Student: The target is a phosphoesterase, or one domain of it: MIGIMSDSHDNLPAIREAVKFFNEAKVELVIHAGDMISPFAAKEIKNLNAEFRAVFGNNDGERDGLRHFFKGICYHNDFQELELHGKKIAVIHGTTEDIVTALVKSGNYDIVIRGHTHKLEVKQGKCMMINPGEICGYLSGKKTVVLLDPEDLSYEPIVL

The starting design is a 63-residue minibinder: QTAEIIRRFFRRFAALQEKYPNDEDGLRRAAERLLGEVRDPSARRALALVVRSALRDIRRRAQ

The two are predicted to dock like this:
Amino acid sequence: MIGIMSDSHDNLPAIREAVKFFNEAKVELVIHAGDMISPFAAKEIKNLNAEFRAVFGNNDGERDGLRHFFKGICYHNDFQELELHGKKIAVIHGTTEDIVTALVKSGNYDIVIRGHTHKLEVKQGKCMMINPGEICGYLSGKKTVVLLDPEDLSYEPIVL
Amino acid sequence: QTAEIIRRFFRRFAALQEKYPNDEDGLRRAAERLLGEVRDPSARRALALVVRSALRDIRRRAQ
Repeated sequence: MIGIMSDSHDNLPAIREAVKFFNEAKVELVIHAGDMISPFAAKEIKNLNAEFRAVFGNNDGERDGLRHFFKGICYHNDFQELELHGKKIAVIHGTTEDIVTALVKSGNYDIVIRGHTHKLEVKQGKCMMINPGEICGYLSGKKTVVLLDPEDLSYEPIVL
Repeated sequence: QTAEIIRRFFRRFAALQEKYPNDEDGLRRAAERLLGEVRDPSARRALALVVRSALRDIRRRAQ
């Protein structure tokens, strides 16, 4: 099972809550769709039992710091591709909406994971688009993540 | 409130997994009763995915 989070911004206590939840749920992989912002989030993320993948977001100004502090945890890029249980997954922050749309329509992916809008949203289709909302809670007032089973594409959002 | 509901579920579910470490049917029945106590439908659905994943892990170990 995959845990999906995004837009944690520098809310370390909220990141800690998400890490605890994902460990208790025994997810195999956590994906962060960008705007981690603080390299100090690495201290919380390294407590994950799961593997971790992340992309840069538009507010990730400390790019070298993020890569340095996340050494041994993950390697941040602007775009991530992975395959899990026969599903092709693309991860992008989605600062430019047309790029997200192009990935969804490309025919190359079963799932596109994005962030940026802070809006919890799942769009079904030939390619599933997932926005897990925000961990920070600053815009919506809710801290959300998504659980995804990549074997059958069942998913459930949860408010932490 | 939601965080407390989730925390209580995981404490009790961990105890069920220790009681039924290799008994898929026993864990399923006990976990379904535990899920029935989660009044928030959104939290219940998400935690049901967690239960389903745990049951699948038991099944795969038996293969």

How does it sit?

Tutor: All structures and binding changes here are computed, not measured. On binder helix 1, Ile6 rests against target Phe21 and Ile158, and Phe10 against target Phe21, Glu24 and Ala25. On helix 3, Ala46 meets target Ile158, and Leu49 lies along the same target strand at Tyr155 and Glu156. The binder's Arg45, Arg52, Arg56 and Arg60 form salt bridges to the target's acidic Asp149, Glu151, Asp152 and Glu156.

Student: Does T2Q/S53K make it a better binder?

Tutor: Yes, it is predicted to be far better, and becomes the incumbent. Binder Thr2 only grazes target Val159, whereas the longer glutamine hydrogen-bonds to that residue's backbone and touches target Leu160. Binder Lys53 meets target Met1, as the serine does. The glutamine's reach plausibly helps, but the changes come together, so neither gets sole credit.

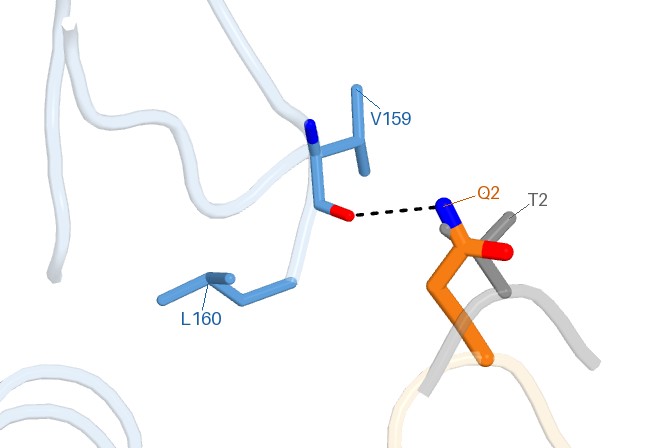
T2Q beside target Val159 and Leu160, with the old side chain gray, the new one orange and target residues blue. These views use one predicted model apiece and draw its polar contacts as dashes; some don't hold up in repeat predictions, and the text doesn't count them.

Student: Does L49Y turn it into a better or a worse binder?

Tutor: A far worse one, by prediction. Binder Leu49 fits against target Leu147, Tyr155 and Glu156, but the tyrosine mutant cannot be placed reliably. The ring is probably too bulky.

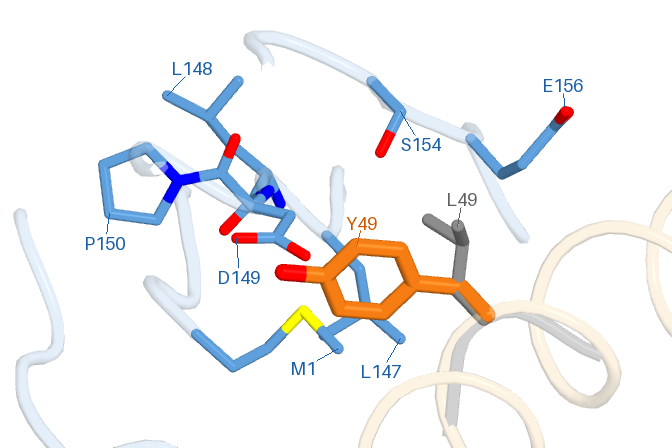
L49Y overlaid on the earlier pose, near target Met1, Leu147, Ser154 and Glu156.

Student: Will F10K let it engage the target more strongly?

Tutor: No, much less strongly in the model. Binder Phe10 covers target Phe21, Glu24 and Ala25, and with lysine no dependable arrangement emerges. A charged group seems a poor cover for this largely nonpolar patch.

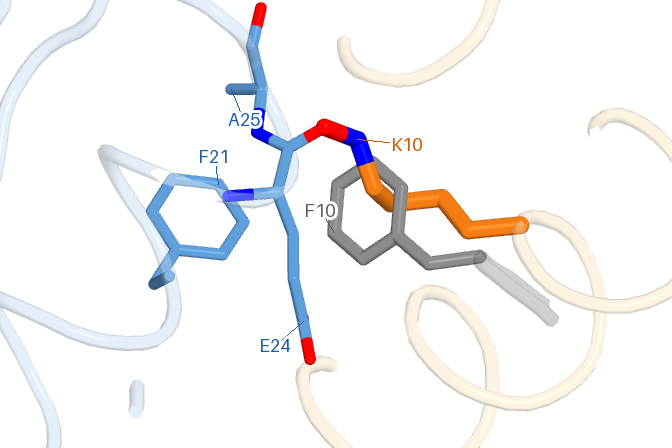
F10K beside target Phe21, Glu24 and Ala25.

Student: Does F10L improve the binder?

Tutor: No, it is predicted to be worse. Leucine keeps the same target neighbours, though binder Ser42 loses its hydrogen bond to the backbone of target Pro157. A nonpolar side chain apparently preserves the fit, with the broad ring filling it better.

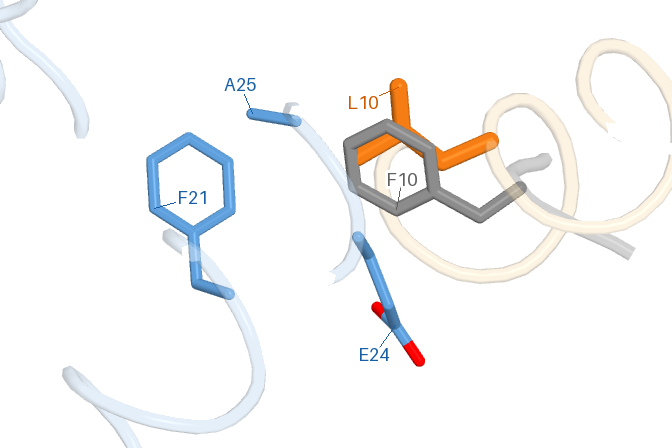
F10L beside target Phe21, Glu24 and Ala25.

Student: Is the A46H mutant better or worse?

Tutor: Far worse, as modelled. Binder Ala46 sits against target Ile158, and histidine leaves the docking uncertain. There is probably little room between helix and strand here.

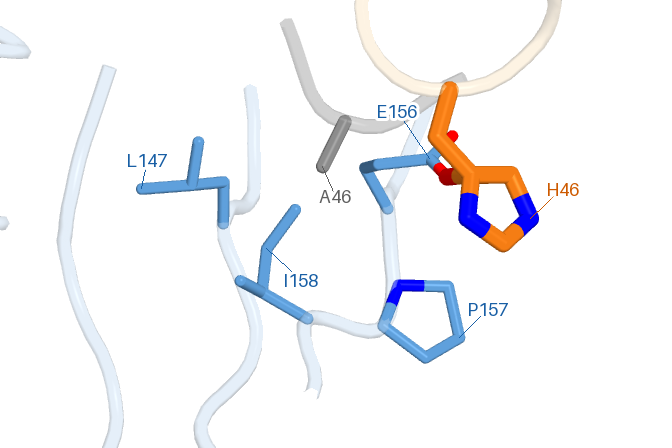
A46H among target Leu147, Glu156, Pro157 and Ile158.

Student: Will R56H strengthen binding?

Tutor: No, predicted binding is much weaker. Binder Arg56 bridges to target Asp149 and Glu151, while the mutant has no trustworthy placement. Histidine, shorter and mostly neutral, presumably cannot serve this acidic patch.

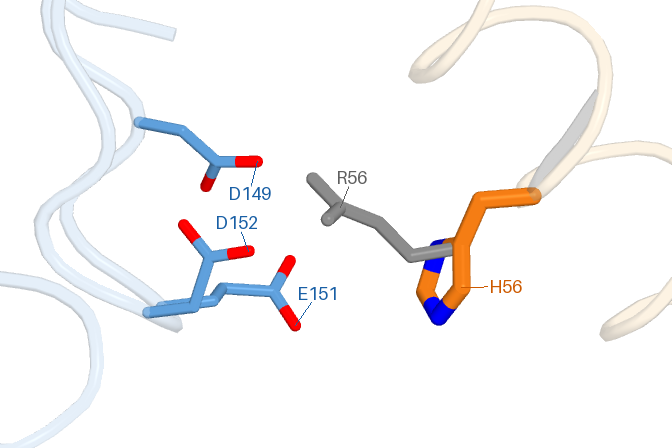
R56H overlaid on the earlier pose, near target Asp149, Glu151 and Asp152.

Student: Does Q1S make a better binder?

Tutor: Yes, the model says it does, and this mutant becomes the incumbent. Binder Gln1 has no lasting contact, and serine only brushes target Leu160. The benefit may be indirect: binder Ala3 gains a backbone-to-backbone hydrogen bond with target Val159 and settles against target Phe21 and Leu160, although helix 3 loses some contacts.

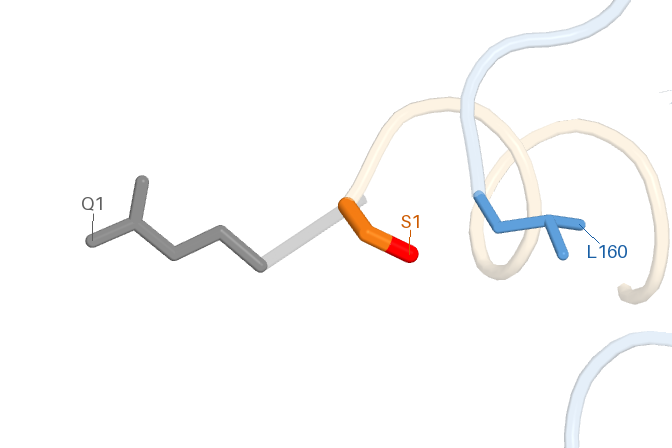
Q1S beside target Leu160.

Student: Does R45H/A46K leave it better or worse?

Tutor: Far worse, by prediction, with no convincing complex. Binder Arg45 can no longer supply its salt bridge to target Glu156, and a long lysine replaces the small alanine beside the strand. Either change could be responsible.

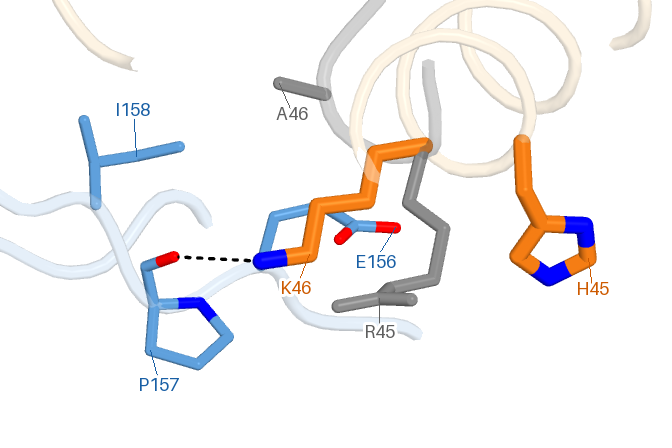
R45H/A46K beside target Glu156, Pro157 and Ile158.

Student: Will D25E/A43V let it engage more strongly?

Tutor: No, far less strongly, as computed. Neither binder position steadily touches the target, before or after. Binder Ala3 loses its hold on target Phe21, Val159 and Leu160 while helix 3 gains contacts, but the cause of that shift is unclear.

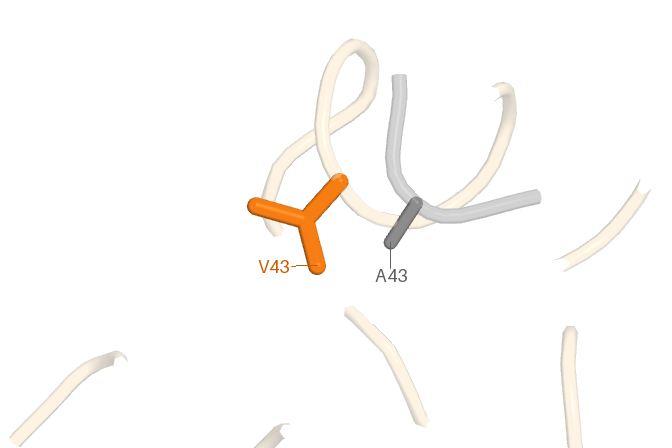
A43V, with no target residue close enough to draw.

Student: Does I6W make it a better binder?

Tutor: No, it is predicted to be about the same, so the incumbent stays. Like binder Ile6, tryptophan touches target Phe21 and Ile158. It adds a hydrogen bond to the backbone of target Val159, but binder Gln2 and Ala3 lose theirs, which may cancel the gain.

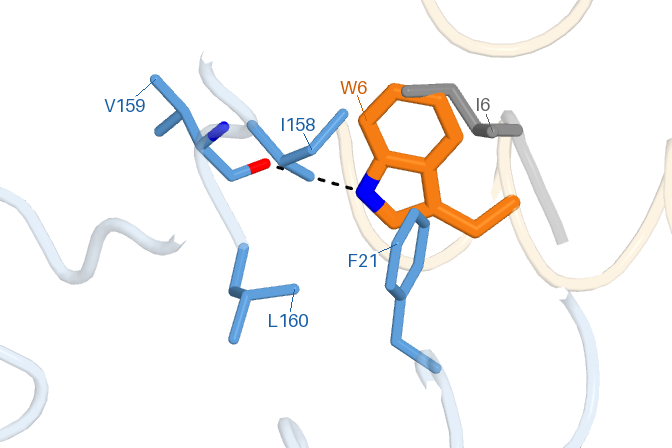
I6W among target Phe21, Ile158, Val159 and Leu160.

Student: Does L49I give a better or a worse binder?

Tutor: A better one in the model, and the new incumbent. Isoleucine keeps contact with target Ser154 and Tyr155 but gives up Met1 and Glu156. Binder Arg52 gains a salt bridge to target Asp152 and a hydrogen bond to target Ser154, so the different branching may seat the helix better.

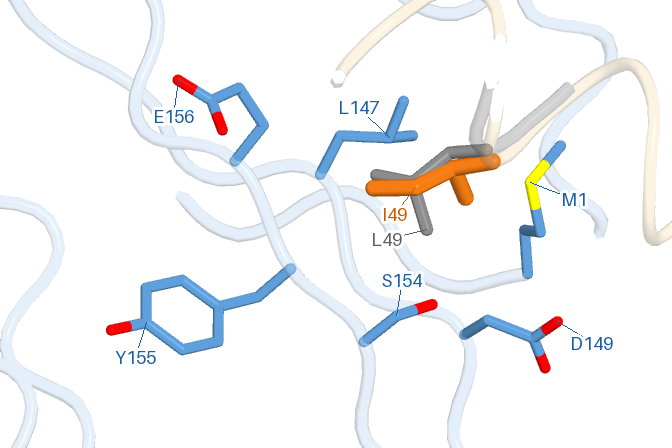
L49I among target Met1, Ser154, Tyr155 and Glu156.

Student: Will I49V tighten its hold?

Tutor: No, the expected hold is far weaker. Binder Ile49 lies against target Ser154 and Tyr155, whereas valine yields no reliable docking. It is similarly branched but one carbon smaller, perhaps too short to fill the space.

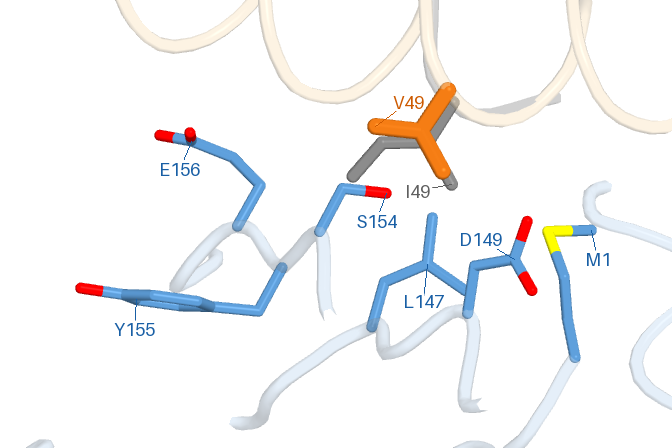
I49V overlaid on the earlier pose, near target Leu147, Ser154 and Tyr155.

Student: Does R56Y improve it?

Tutor: No, it is predicted to be far worse, and its placement is uncertain. Tyrosine cannot reproduce the salt bridges from binder Arg56 to target Asp149 and Glu151. As with histidine, lost charge is the likely reason.

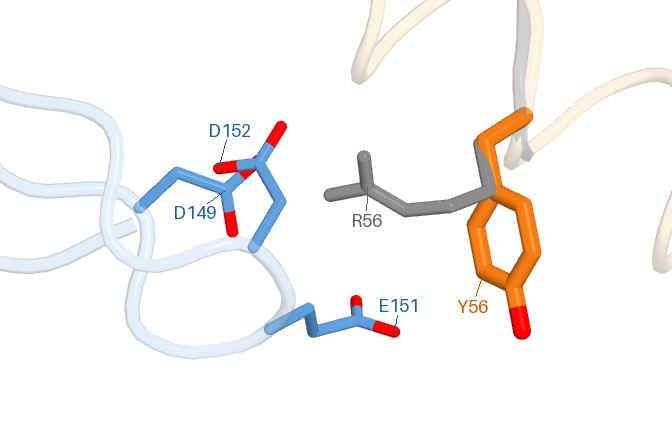
R56Y overlaid on the earlier pose, near target Asp149, Glu151 and Asp152.

Student: Is Q2E a change for better or worse?

Tutor: Much for the worse, as modelled. Binder Gln2 hydrogen-bonds to the backbone of target Val159, while glutamate keeps no steady contact. Unlike an amide, its carboxylate cannot donate a hydrogen bond, and the acidic surface may repel it.

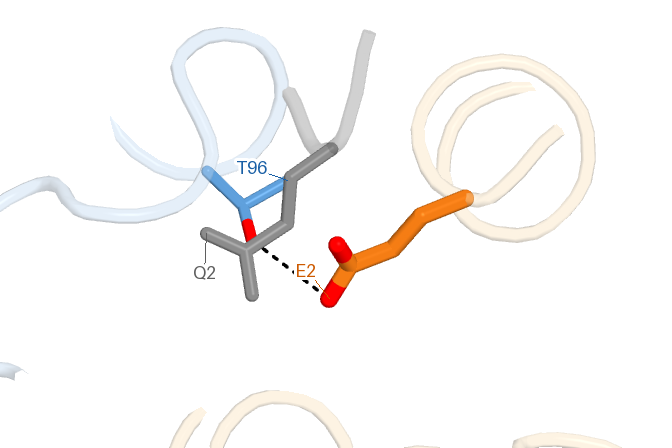
Q2E near target Thr96, with the old binder overlaid on the new pose.

Student: Will I6K let it engage more strongly?

Tutor: No, far less strongly, by prediction. Lysine still reaches target Phe21 and Ile158, but binder Gln2 and Ala3 lose their hydrogen bonds to target Val159. Unlike tryptophan, it adds no replacement bond, and its charge is probably costly in this nonpolar spot.

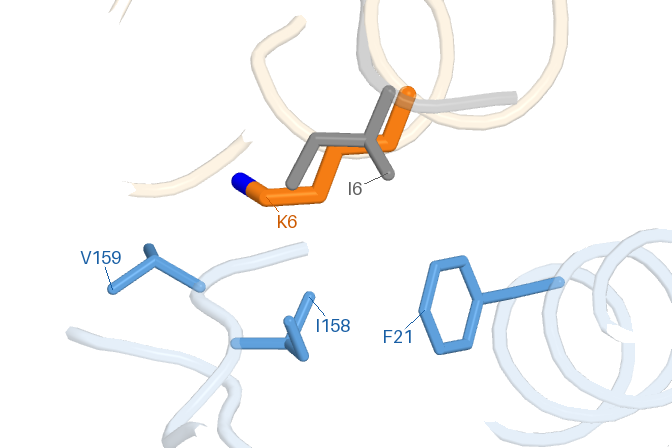
I6K beside target Phe21, Ile158 and Val159.

Student: Does A3L/I49L make a better binder?

Tutor: No, a far worse one in the model. Binder Ala3 bonds to the backbone of target Val159 and touches target Leu160, whereas Leu3 meets target Glu17 instead. Binder position 49 returns to the less favored leucine, against target Tyr155 and Glu156. Both changes may contribute.

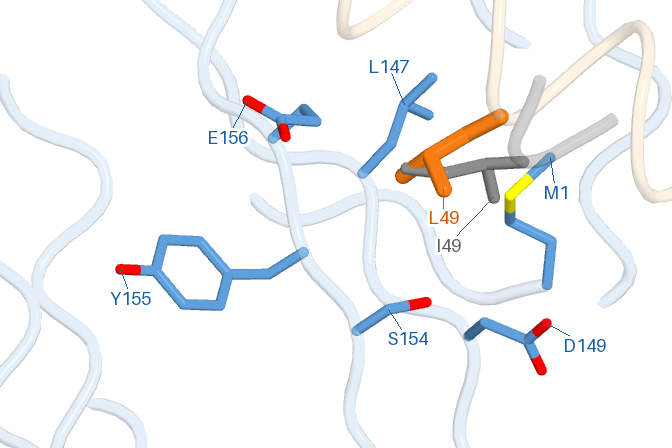
I49L among target Leu147, Ser154, Tyr155 and Glu156.

Student: Does F10L/I49S come out better or worse?

Tutor: Far worse, as computed, without a dependable pose. The binder gives up its ring against target Phe21 and its isoleucine against target Ser154 and Tyr155. F10L alone is unfavorable in an earlier incumbent, and a small polar serine probably adds to the loss.

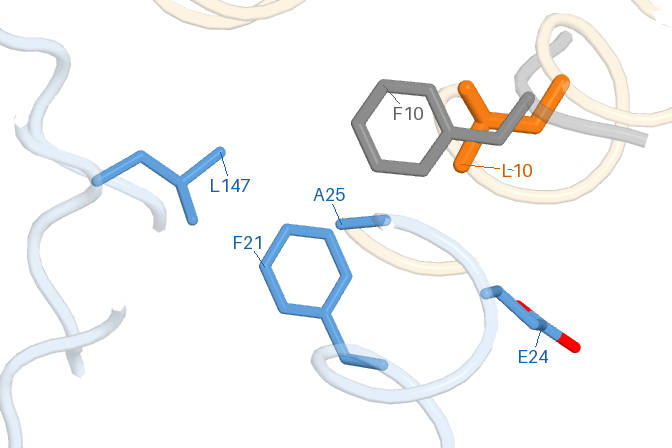
F10L beside target Phe21, Glu24, Ala25 and Leu147.

Student: Will I6A/D40E let it engage more strongly?

Tutor: Yes, more strongly by prediction, and it becomes the incumbent. Binder Ala6 keeps target Phe21 but releases Ile158. Binder Gln2 now touches that isoleucine and adds a backbone-to-backbone hydrogen bond with target Val159, while binder Ser1 settles against target Leu160. Alanine may let the helix tip approach more closely. Binder loop position 40 has no steady contact either way, but neither change is tested alone.

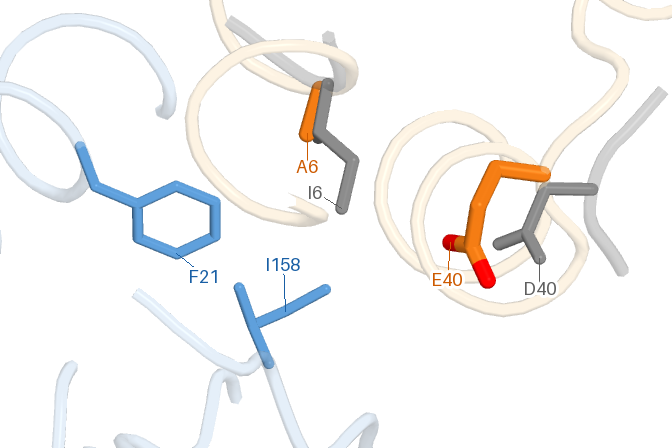
I6A/D40E, with target Phe21 and Ile158.

Student: Which design ranks best overall?

Tutor: The one carrying Q1S/T2Q/I6A/D40E/L49I/S53K, predicted to bind far better than the start, with a confidently modelled interface: SQAEIARRFFRRFAALQEKYPNDEDGLRRAAERLLGEVREPSARRALAIVVRKALRDIRRRAQ

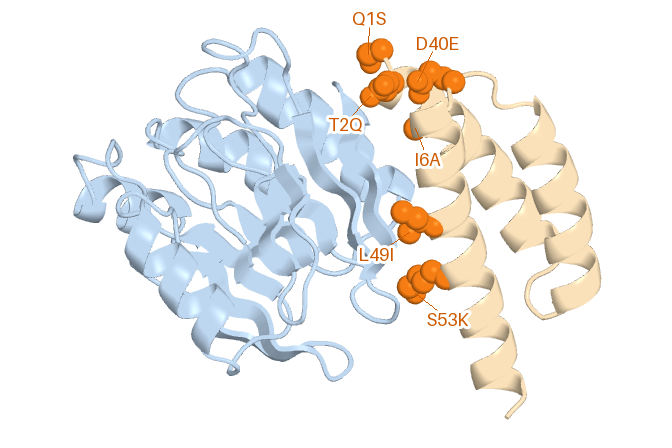
The whole final complex, with the target pale blue, the binder pale orange and side chains that differ from the start as orange spheres.

Student: What does this target want from a binder?

Tutor: The predictions favor a binder tip of Ser1, Gln2 and Ala3 lying against target Ile158 to Leu160 and hydrogen-bonding to the Val159 backbone. Over target Phe21, they favor an aromatic Phe10 and an uncharged position 6 on the binder, alanine in the best design. Along the target strand, they prefer a small binder residue at 46 and isoleucine at 49, with arginines, notably Arg56, facing the target's acids.

On the binder, they disfavor glutamate at 2, lysine at 6 or 10, bulk at 46, a ring or a shorter side chain at 49, and loss of the positive charge at 56.